Nanobody substitutions against a HigA family antidote protein

The target is a bacterial addiction module antidote protein of the HigA family, the antitoxin of a toxin-antitoxin pair. Its site is mostly helical and presents aliphatic, aromatic and charged side chains.

Target sequence, possibly a single domain: MNISAYRLAKDTHMPATRISEIIKGRRKITADTALRLSQYFGNSADFWLGIQDEYDLRKVREKLKSELQSIQKAIAS

Starting nanobody (VHH) sequence: QVQLQESGGGLVQAGGSLRLSCATSTHISSIDLMAWFRQAPGKEREFVAVLFRLSRRTDYANSVKNRFTISRDNAKNTVYLQMNSLKPEDTAVYYCAAAERASIGTLLTGEVNWGQGTQVTVSS

The two are predicted to dock like this:
């Protein structure tokens, strides 16, 4: 979807600054935001939360690469 | 830019099955999000299914849940949509979509790559 931050904020009843920060990646979405987006676009809240999780996993895995290698598995397989 | 080519559409009787394919121009293992959307005549494009690479989650529209399955084959650089128990209301052009770097911002600004679409027609 190609929609302005202003129109999205108005139509979902959220502050325009909140929308702008989310688009820029400076603010994570919450369940509240995911539900508003899902209502507006006609999809599920899980779709929007899933996108946030994917983004977070990519960013954090890049940051923690060596630290994660140092953590031992708790269970033997 | 990731380029996407759908195939596998066609005419099928209600209750039948089809498998759609979406071939990607880059390694599918480098693409964060692959999705299927559809658009029936006179309607807006609607979400069908999504596959997330890192979290391994899938999600489906309620109208297709338990009938459609999204999957991927990394060796073939291809995403599939297996459509079972097809109904006339599933008739639409089906589009593959991809975001190499998935974020809320890229979805909202339309920074998603789309295929050309493949027609699925389900007769009663």
């Amino acid at each position: 979807m190609n929609i302005s931050a202003y129109r999205l904020a108005k139509d979902t009843h959220m502050p325009a600054t909140r929308i702008s920060e989310i688009i820029k990646g400076r603010r994570k979405i919450t369940a509240d935001t995911a539900l508003r987006l899902s209502q507006y676009f006609g999809n599920s809240a899980d779709f929007w939360l899933g996108i946030q999780d994917e983004y977070d996993l990519r960013k954090v895995r890049e940051k923690l690469k060596s630290e994660l290698q140092s953590i031992q598995k708790a269970i033997a397989s | 830019q990731v380029q996407l080519q759908e195939s596998g559409g066609g005419l099928v009787q209600a209750g039948g099955s089809l498998r759609l394919s979406c071939a990607t121009s880059t390694h599918i293992s480098s693409i964060d999000l692959m999705a299927w959307f559809r658009q029936a005549p006179g309607k807006e494009r609607e979400f069908v299914a999504v596959l997330f690479r890192l979290s391994r989650r899938t999600d489906y529209a309620n109208s297709v849940k338990n009938r459609f399955t999204i999957s991927r084959d990394n060796a073939k650089n291809t995403v599939y949509l297996q459509m079972n128990s097809l109904k006339p209301e599933d008739t639409a052009v089906y589009y593959c979509a991809a975001a190499e770097r998935a974020s809320i911002g890229t979805l909202l600004t339309g920074e998603v790559n789309w295929g050309q679409g493949t027609q699925v027609t389900v007769s009663s």

Every structure and outcome here is computed, and none comes from a binding experiment. Numbering is sequential along each chain and follows no antibody scheme. Substitutions are always in the binder. Each variant is built on the running best, initially the starting design, and compared with it.

Variant 1. R53T/A102V/I104V. In CDR2, Arg53 makes a backbone hydrogen bond to target Glu54. In CDR3, Ala102 makes one to target Arg58, and Ile104 sits among target Ile22, Ile29, Trp48 and Ile51. Computed binding goes down, and the starting design stays. Thr53 adds a hydrogen bond to target Glu54, Val102 trades its bond for contact with target Ile51 and Glu54, and Val104 keeps the same neighbours. Binder Gly110 loses its backbone bond to target Met1. The lost bonds may outweigh the gains.

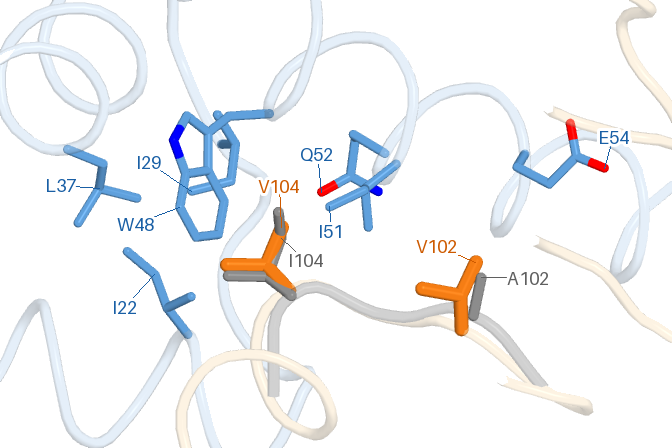
I104V and A102V, with old side chains gray, new ones orange and target residues blue, including Ile22, Trp48, Ile51 and Glu54. These views use one predicted model apiece and draw its polar contacts as dashes; a bond that most other predictions lack is treated as absent in the text.

Variant 2. D32E/S55F/L108F. Asp32 in CDR1 forms a salt bridge with target Arg58, Ser55 has a backbone hydrogen bond to target Glu54, and Leu108 lies against target Leu8, Ile23, Phe41 and Trp48. The set is predicted to be deleterious. Glu32 and Phe108 keep those partners, while Phe55 exchanges the bond for contact with target Leu57. Binder Ile104 loses target Trp48 and binder Gly110 loses target Met1, so the added bulk may disturb how CDR3 sits.

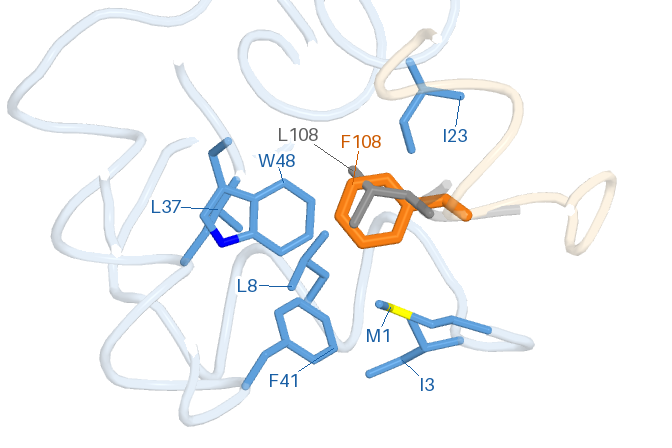
L108F beside target Leu8, Ile23, Phe41 and Trp48.

Variant 3. L54R/A102V/I104V. Leu54 in CDR2 rests on target Glu54, Leu57 and Arg58. Ala102 bonds to target Arg58, and Ile104 occupies the hydrophobic patch around target Trp48. Predicted affinity is higher, and this variant becomes the running best. Arg54 keeps the leucine's contacts and adds a salt bridge to target Glu54, despite the nearby positive charges of target Arg58 and Arg61. Val102 reaches target Ile51 and Glu54 while retaining its backbone bond, and Val104 fills the same patch. Variant 1 has both valines too, so the difference points to gaining Arg54, keeping Arg53, or both.

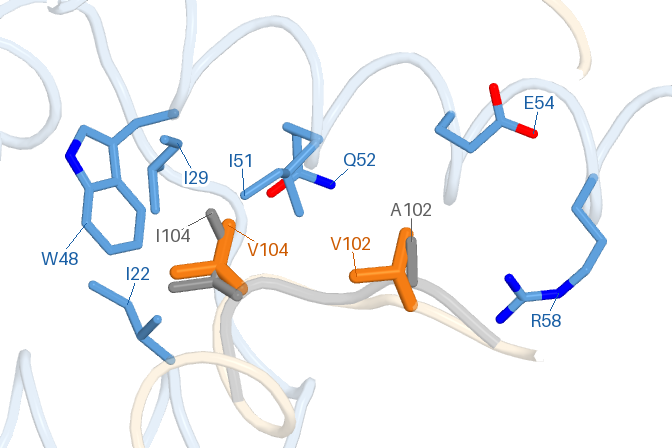
I104V and A102V with target Ile22, Trp48, Ile51, Glu54 and Arg58.

Variant 4. R54L/R101Y/S103T. Arg54 pairs with target Glu54, while in CDR3 Arg101 lies along target Arg58 and Ser103 touches target Tyr55. Computed binding drops sharply. The model finds no reliable placement for this variant, so contacts cannot explain the result.

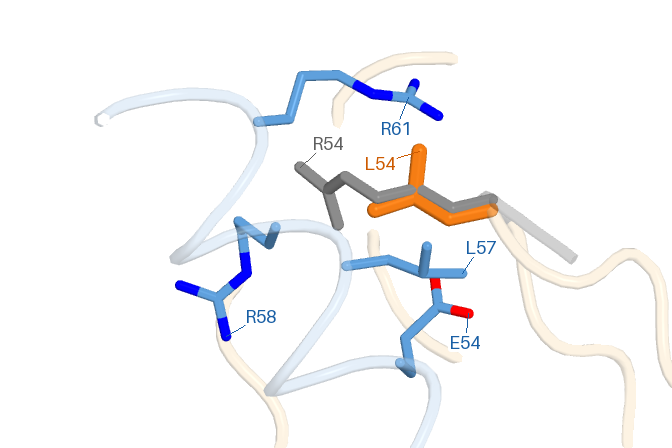
R54L with target Glu54, Leu57, Arg58 and Arg61.

Variant 5. F52H/S103F/L107W. Phe52 in CDR2 covers target Gly50, Ile51 and Glu54, Ser103 meets target Tyr55, and Leu107 contacts target Met1, Phe47, Trp48 and Ile51. Predicted affinity is much lower. The binder shifts: His52 lies on target Phe47 and Ile51, Phe103 extends to target Ile22 and Gly25, and Trp107 retains only target Trp48. Binder Asp32 loses its salt bridge. The two large CDR3 rings may not fit the earlier arrangement.

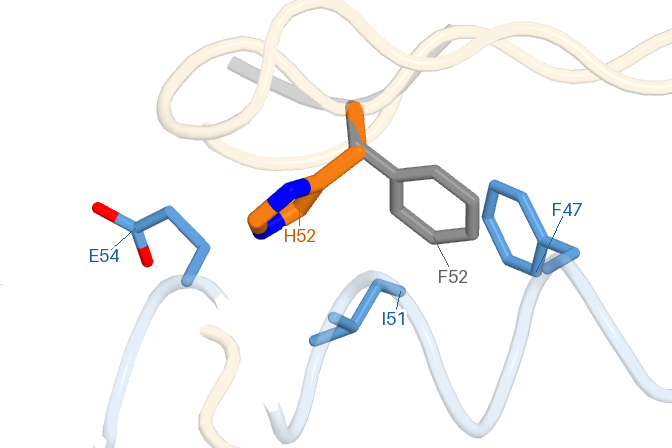
F52H near target Phe47, Ile51 and Glu54, with the old binder laid onto the new pose.

Variant 6. V102A/G105I/L108R. Val102 contacts target Ile51, Glu54 and Arg58, Gly105 grazes target Ile22 and Ile23, and Leu108 nestles against target Leu8, Phe41 and Trp48. These substitutions are predicted to be strongly deleterious. Ala102 keeps only target Glu54, Ile105 finds no lasting partner, and Arg108 touches only target Ile23. Binder Val104 also loses target Trp48 and Ile51. A charge probably suits this nonpolar surface poorly, though the other two substitutions may contribute.

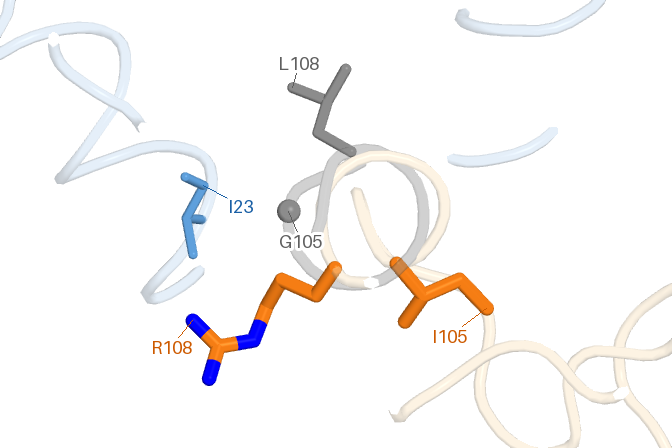
L108R and G105I near target Ile23, with the old binder laid onto the new pose.

Variant 7. F52L/R53I/R54K. All three CDR2 residues engage target Glu54: Phe52 by packing, Arg53 by a backbone hydrogen bond, and Arg54 by both of these and a salt bridge. Computed binding falls. Leu52 still touches target Ile51 and Glu54, but Ile53 has no stable contact, and Lys54 sits near target Arg58 without a salt bridge. A looser hold on the glutamate is a plausible cause, and positive charge alone seems insufficient to preserve it here.

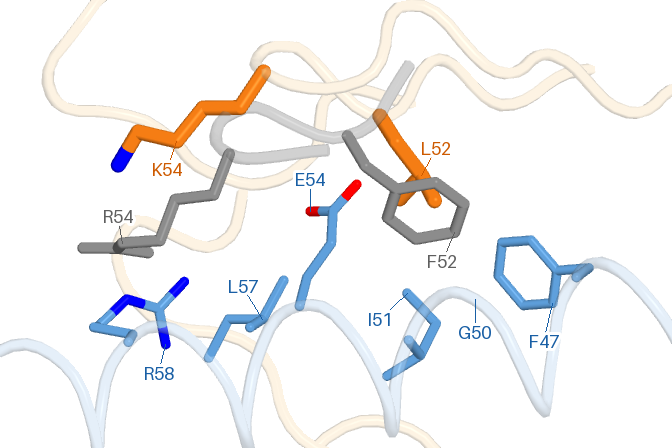
F52L and R54K with target Gly50, Ile51, Glu54 and Arg58.

Variant 8. R54L/S103T/V104L. Arg54 bridges to target Glu54, Ser103 rests on target Tyr55, and Val104 sits among target Ile22, Ile29, Trp48 and Ile51. The result is a far lower predicted affinity. Leu54 cannot form the salt bridge, Thr103 leaves the tyrosine, and Leu104 swaps target Ile29 and Ile51 for Ile23. Binder Val102 loses its backbone bond. Leucine branches farther from the backbone than valine and may fit position 104 less well, compounding the other losses.

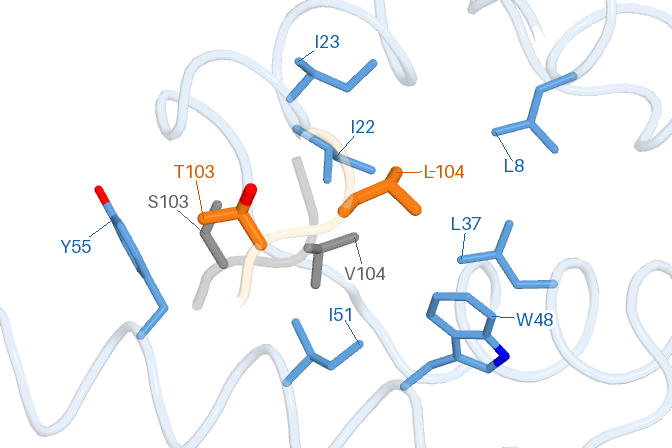
V104L and S103T with target Ile22, Ile23, Trp48, Ile51 and Tyr55.

Variant 9. F52Y/R54L/G105S. Phe52 lies over target Gly50, Ile51 and Glu54, Arg54 pairs with that glutamate, and Gly105 skims target Ile22 and Ile23. The combination is predicted to be deleterious. Tyr52 adds a hydrogen bond to the backbone of target Phe47, Ser105 meets target Ile23, and Leu54 stays well packed. These contacts apparently fail to make up for the missing salt bridge.

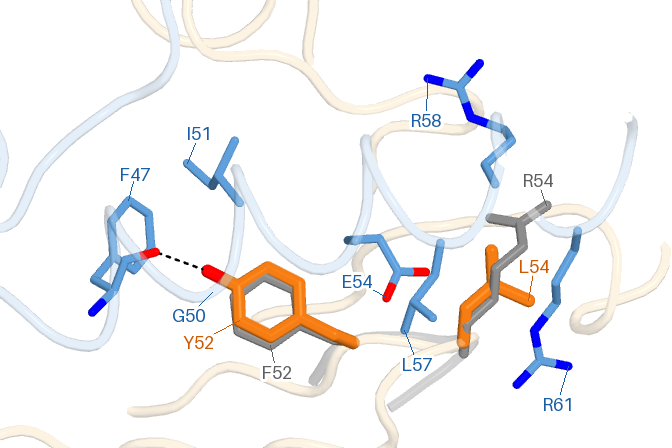
R54L and F52Y with target Phe47, Glu54, Leu57, Arg58 and Arg61.

Variant 10. R53K/R54F/V104N. Both arginines make backbone hydrogen bonds to target Glu54, Arg54 adds its salt bridge, and Val104 fills the patch by target Trp48 and Ile51. Computed binding goes down steeply. Lys53 and Phe54 keep the backbone bonds, but the salt bridge is gone. Asn104 leaves target Trp48 and Ile51 and hydrogen bonds to target Gln52 and the backbone of target Arg27. Those bonds are probably a poor exchange for nonpolar burial and a charge pair.

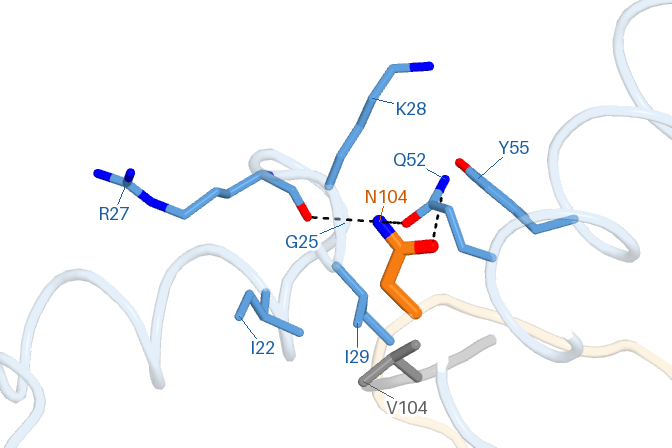
V104N among target Ile22, Arg27, Ile29, Gln52 and Tyr55.

Variant 11. D32T/F52M/R54L. Asp32 and Arg54 form salt bridges with target Arg58 and Glu54 respectively, and Phe52 covers target Gly50, Ile51 and Glu54. Predicted affinity is much lower. Thr32 hardly reaches the target, Met52 exchanges target Glu54 for Phe47, and Leu54 rests on target Glu54 and Arg58. Removing both salt bridges together may explain the size of the drop.

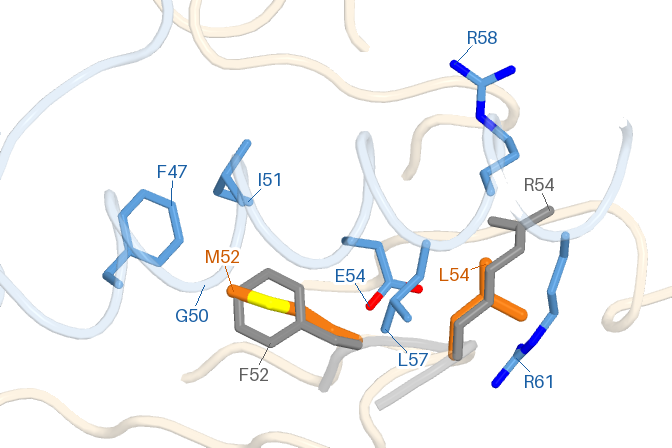
R54L and F52M with target Phe47, Gly50, Ile51, Glu54 and Arg58.

Variant 12. F52L/G105L/G110K. Phe52 lies over target Gly50 and its neighbours, Gly105 brushes target Ile22 and Ile23, and Gly110 bonds backbone to backbone with target Met1. This set is predicted to be highly deleterious. No dependable bound structure emerges, so there are no new contacts to interpret. Glycine permits unusual backbone angles, and replacing two could distort CDR3.

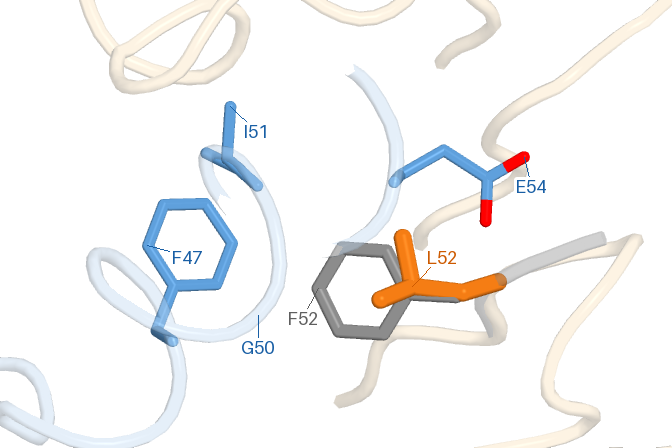
F52L near target Phe47, Gly50, Ile51 and Glu54, with the variant laid onto the earlier design's pose.

Variant 13. V50Y/F52L/T109L. Val50 in CDR2 touches target Phe47, Phe52 covers target Gly50, Ile51 and Glu54, and Thr109 in CDR3 makes only glancing contact with target Met1, Asn2 and Ile23. Computed binding goes up, and all three substitutions enter the running best. Tyr50 lies against target Phe47, Leu52 keeps target Gly50 and Glu54, and Leu109 settles on target Ile23. Binder Arg53 and Asp59 each lose a hydrogen bond. Aromatic packing at 50 and nonpolar contact at 109 may supply the gain. Leu52 also appears in variants 7 and 12, so its own effect is unclear.

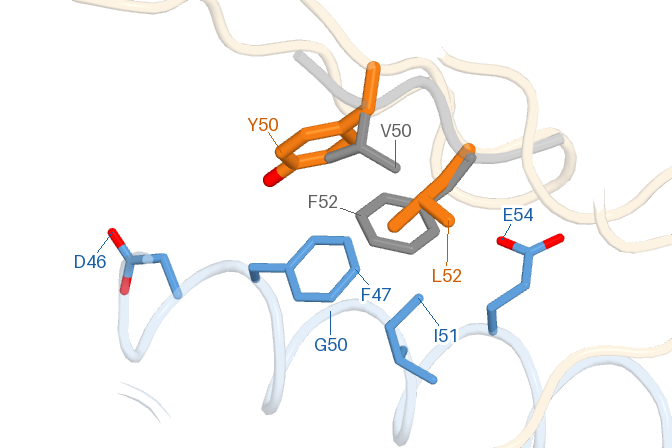
F52L and V50Y with target Asp46, Phe47, Gly50, Ile51 and Glu54.

Variant 14. R54N/S103Q/L108F. Arg54 pairs with target Glu54, Ser103 touches target Tyr55, and Leu108 contacts target Leu8, Ile23, Phe41 and Trp48. Predicted affinity comes out lower. Asn54 hydrogen bonds to target Glu54 and Arg61, Gln103 bonds to the backbone of target Ile22, and Phe108 additionally reaches target Ile19, Ile22 and Leu37. The extra contacts do not explain the decline, which may reflect the lost salt bridge or crowding by the ring.

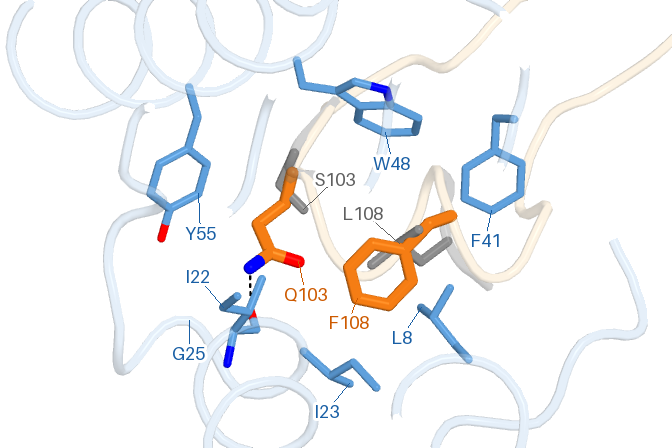
L108F and S103Q with target Leu8, Ile22, Phe41, Trp48 and Tyr55.

Variant 15. R101E/T106A/L107V. Arg101 lies along target Arg58 and forms a salt bridge with target Glu62, Thr106 has no consistent partner, and Leu107 contacts target Phe47, Trp48 and Ile51. Computed binding decreases. Glu101 pairs with target Arg58 in place of Glu62, Ala106 stays unengaged, and Val107 no longer reaches target Ile51. The charge reversal only trades one salt bridge for another, so the shorter side chain at 107 may account for the loss.

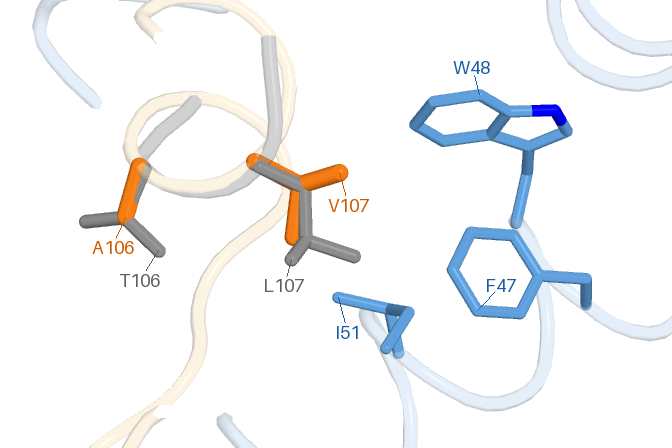
L107V and T106A with target Phe47, Trp48 and Ile51.

Variant 16. Y50V/V102A/V104I. Tyr50 rests on target Phe47, Val102 contacts target Ile51, Glu54 and Arg58, and Val104 sits among target Ile22, Ile29, Trp48 and Ile51. Restoring the starting residues here is predicted to be strongly deleterious. Val50 still touches the phenylalanine and Ile104 adds target Gln52, but Ala102 loses its backbone bond and nearly all its packing. The three replaced residues seem to matter as a group, with the clearest contact loss at 102.

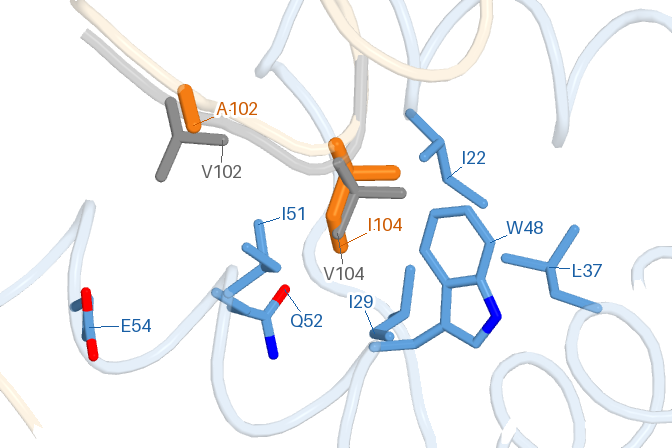
V104I and V102A with target Ile22, Ile29, Trp48, Ile51 and Gln52.

The best design overall is variant 13, which carries V50Y/F52L/L54R/A102V/I104V/T109L relative to the start. Its predicted affinity is much higher than that of the starting design, and its interface is modelled with moderate confidence.

Final sequence: QVQLQESGGGLVQAGGSLRLSCATSTHISSIDLMAWFRQAPGKEREFVAYLLRRSRRTDYANSVKNRFTISRDNAKNTVYLQMNSLKPEDTAVYYCAAAERVSVGTLLLGEVNWGQGTQVTVSS

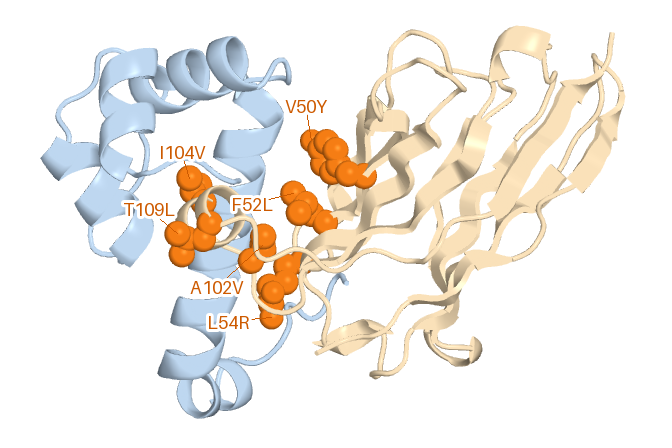
The whole final complex, with the target pale blue, the binder pale orange and the side chains that differ from the start as orange spheres.

The predictions favor a binder that covers the target's hydrophobic surface with CDR3 and matches the charges along its Glu54 helix. Because the substitutions come in threes, each preference at a single position is an inference. On the hydrophobic surface, they favor aliphatic side chains of modest size: binder Val102 against target Ile51, Val104 among target Ile22, Ile29 and Trp48, Leu107 and Leu108 around target Trp48, and Leu109 on target Ile23. In CDR2, they favor Tyr50 on target Phe47, accompanied by Leu52.

Along the charged helix, the favored binder pairs Arg54 with target Glu54 and Asp32 with target Arg58. Every variant that replaces Arg54 has lower computed binding. Binder Arg57 and Arg101 add salt bridges to target Asp53 and Glu62.

The predictions argue against removing these charge pairs, placing polar or charged side chains at binder positions 104 and 108, enlarging Ser103, putting aromatic rings at 107 or 108, shortening 102 or 107, and replacing Gly105 or Gly110.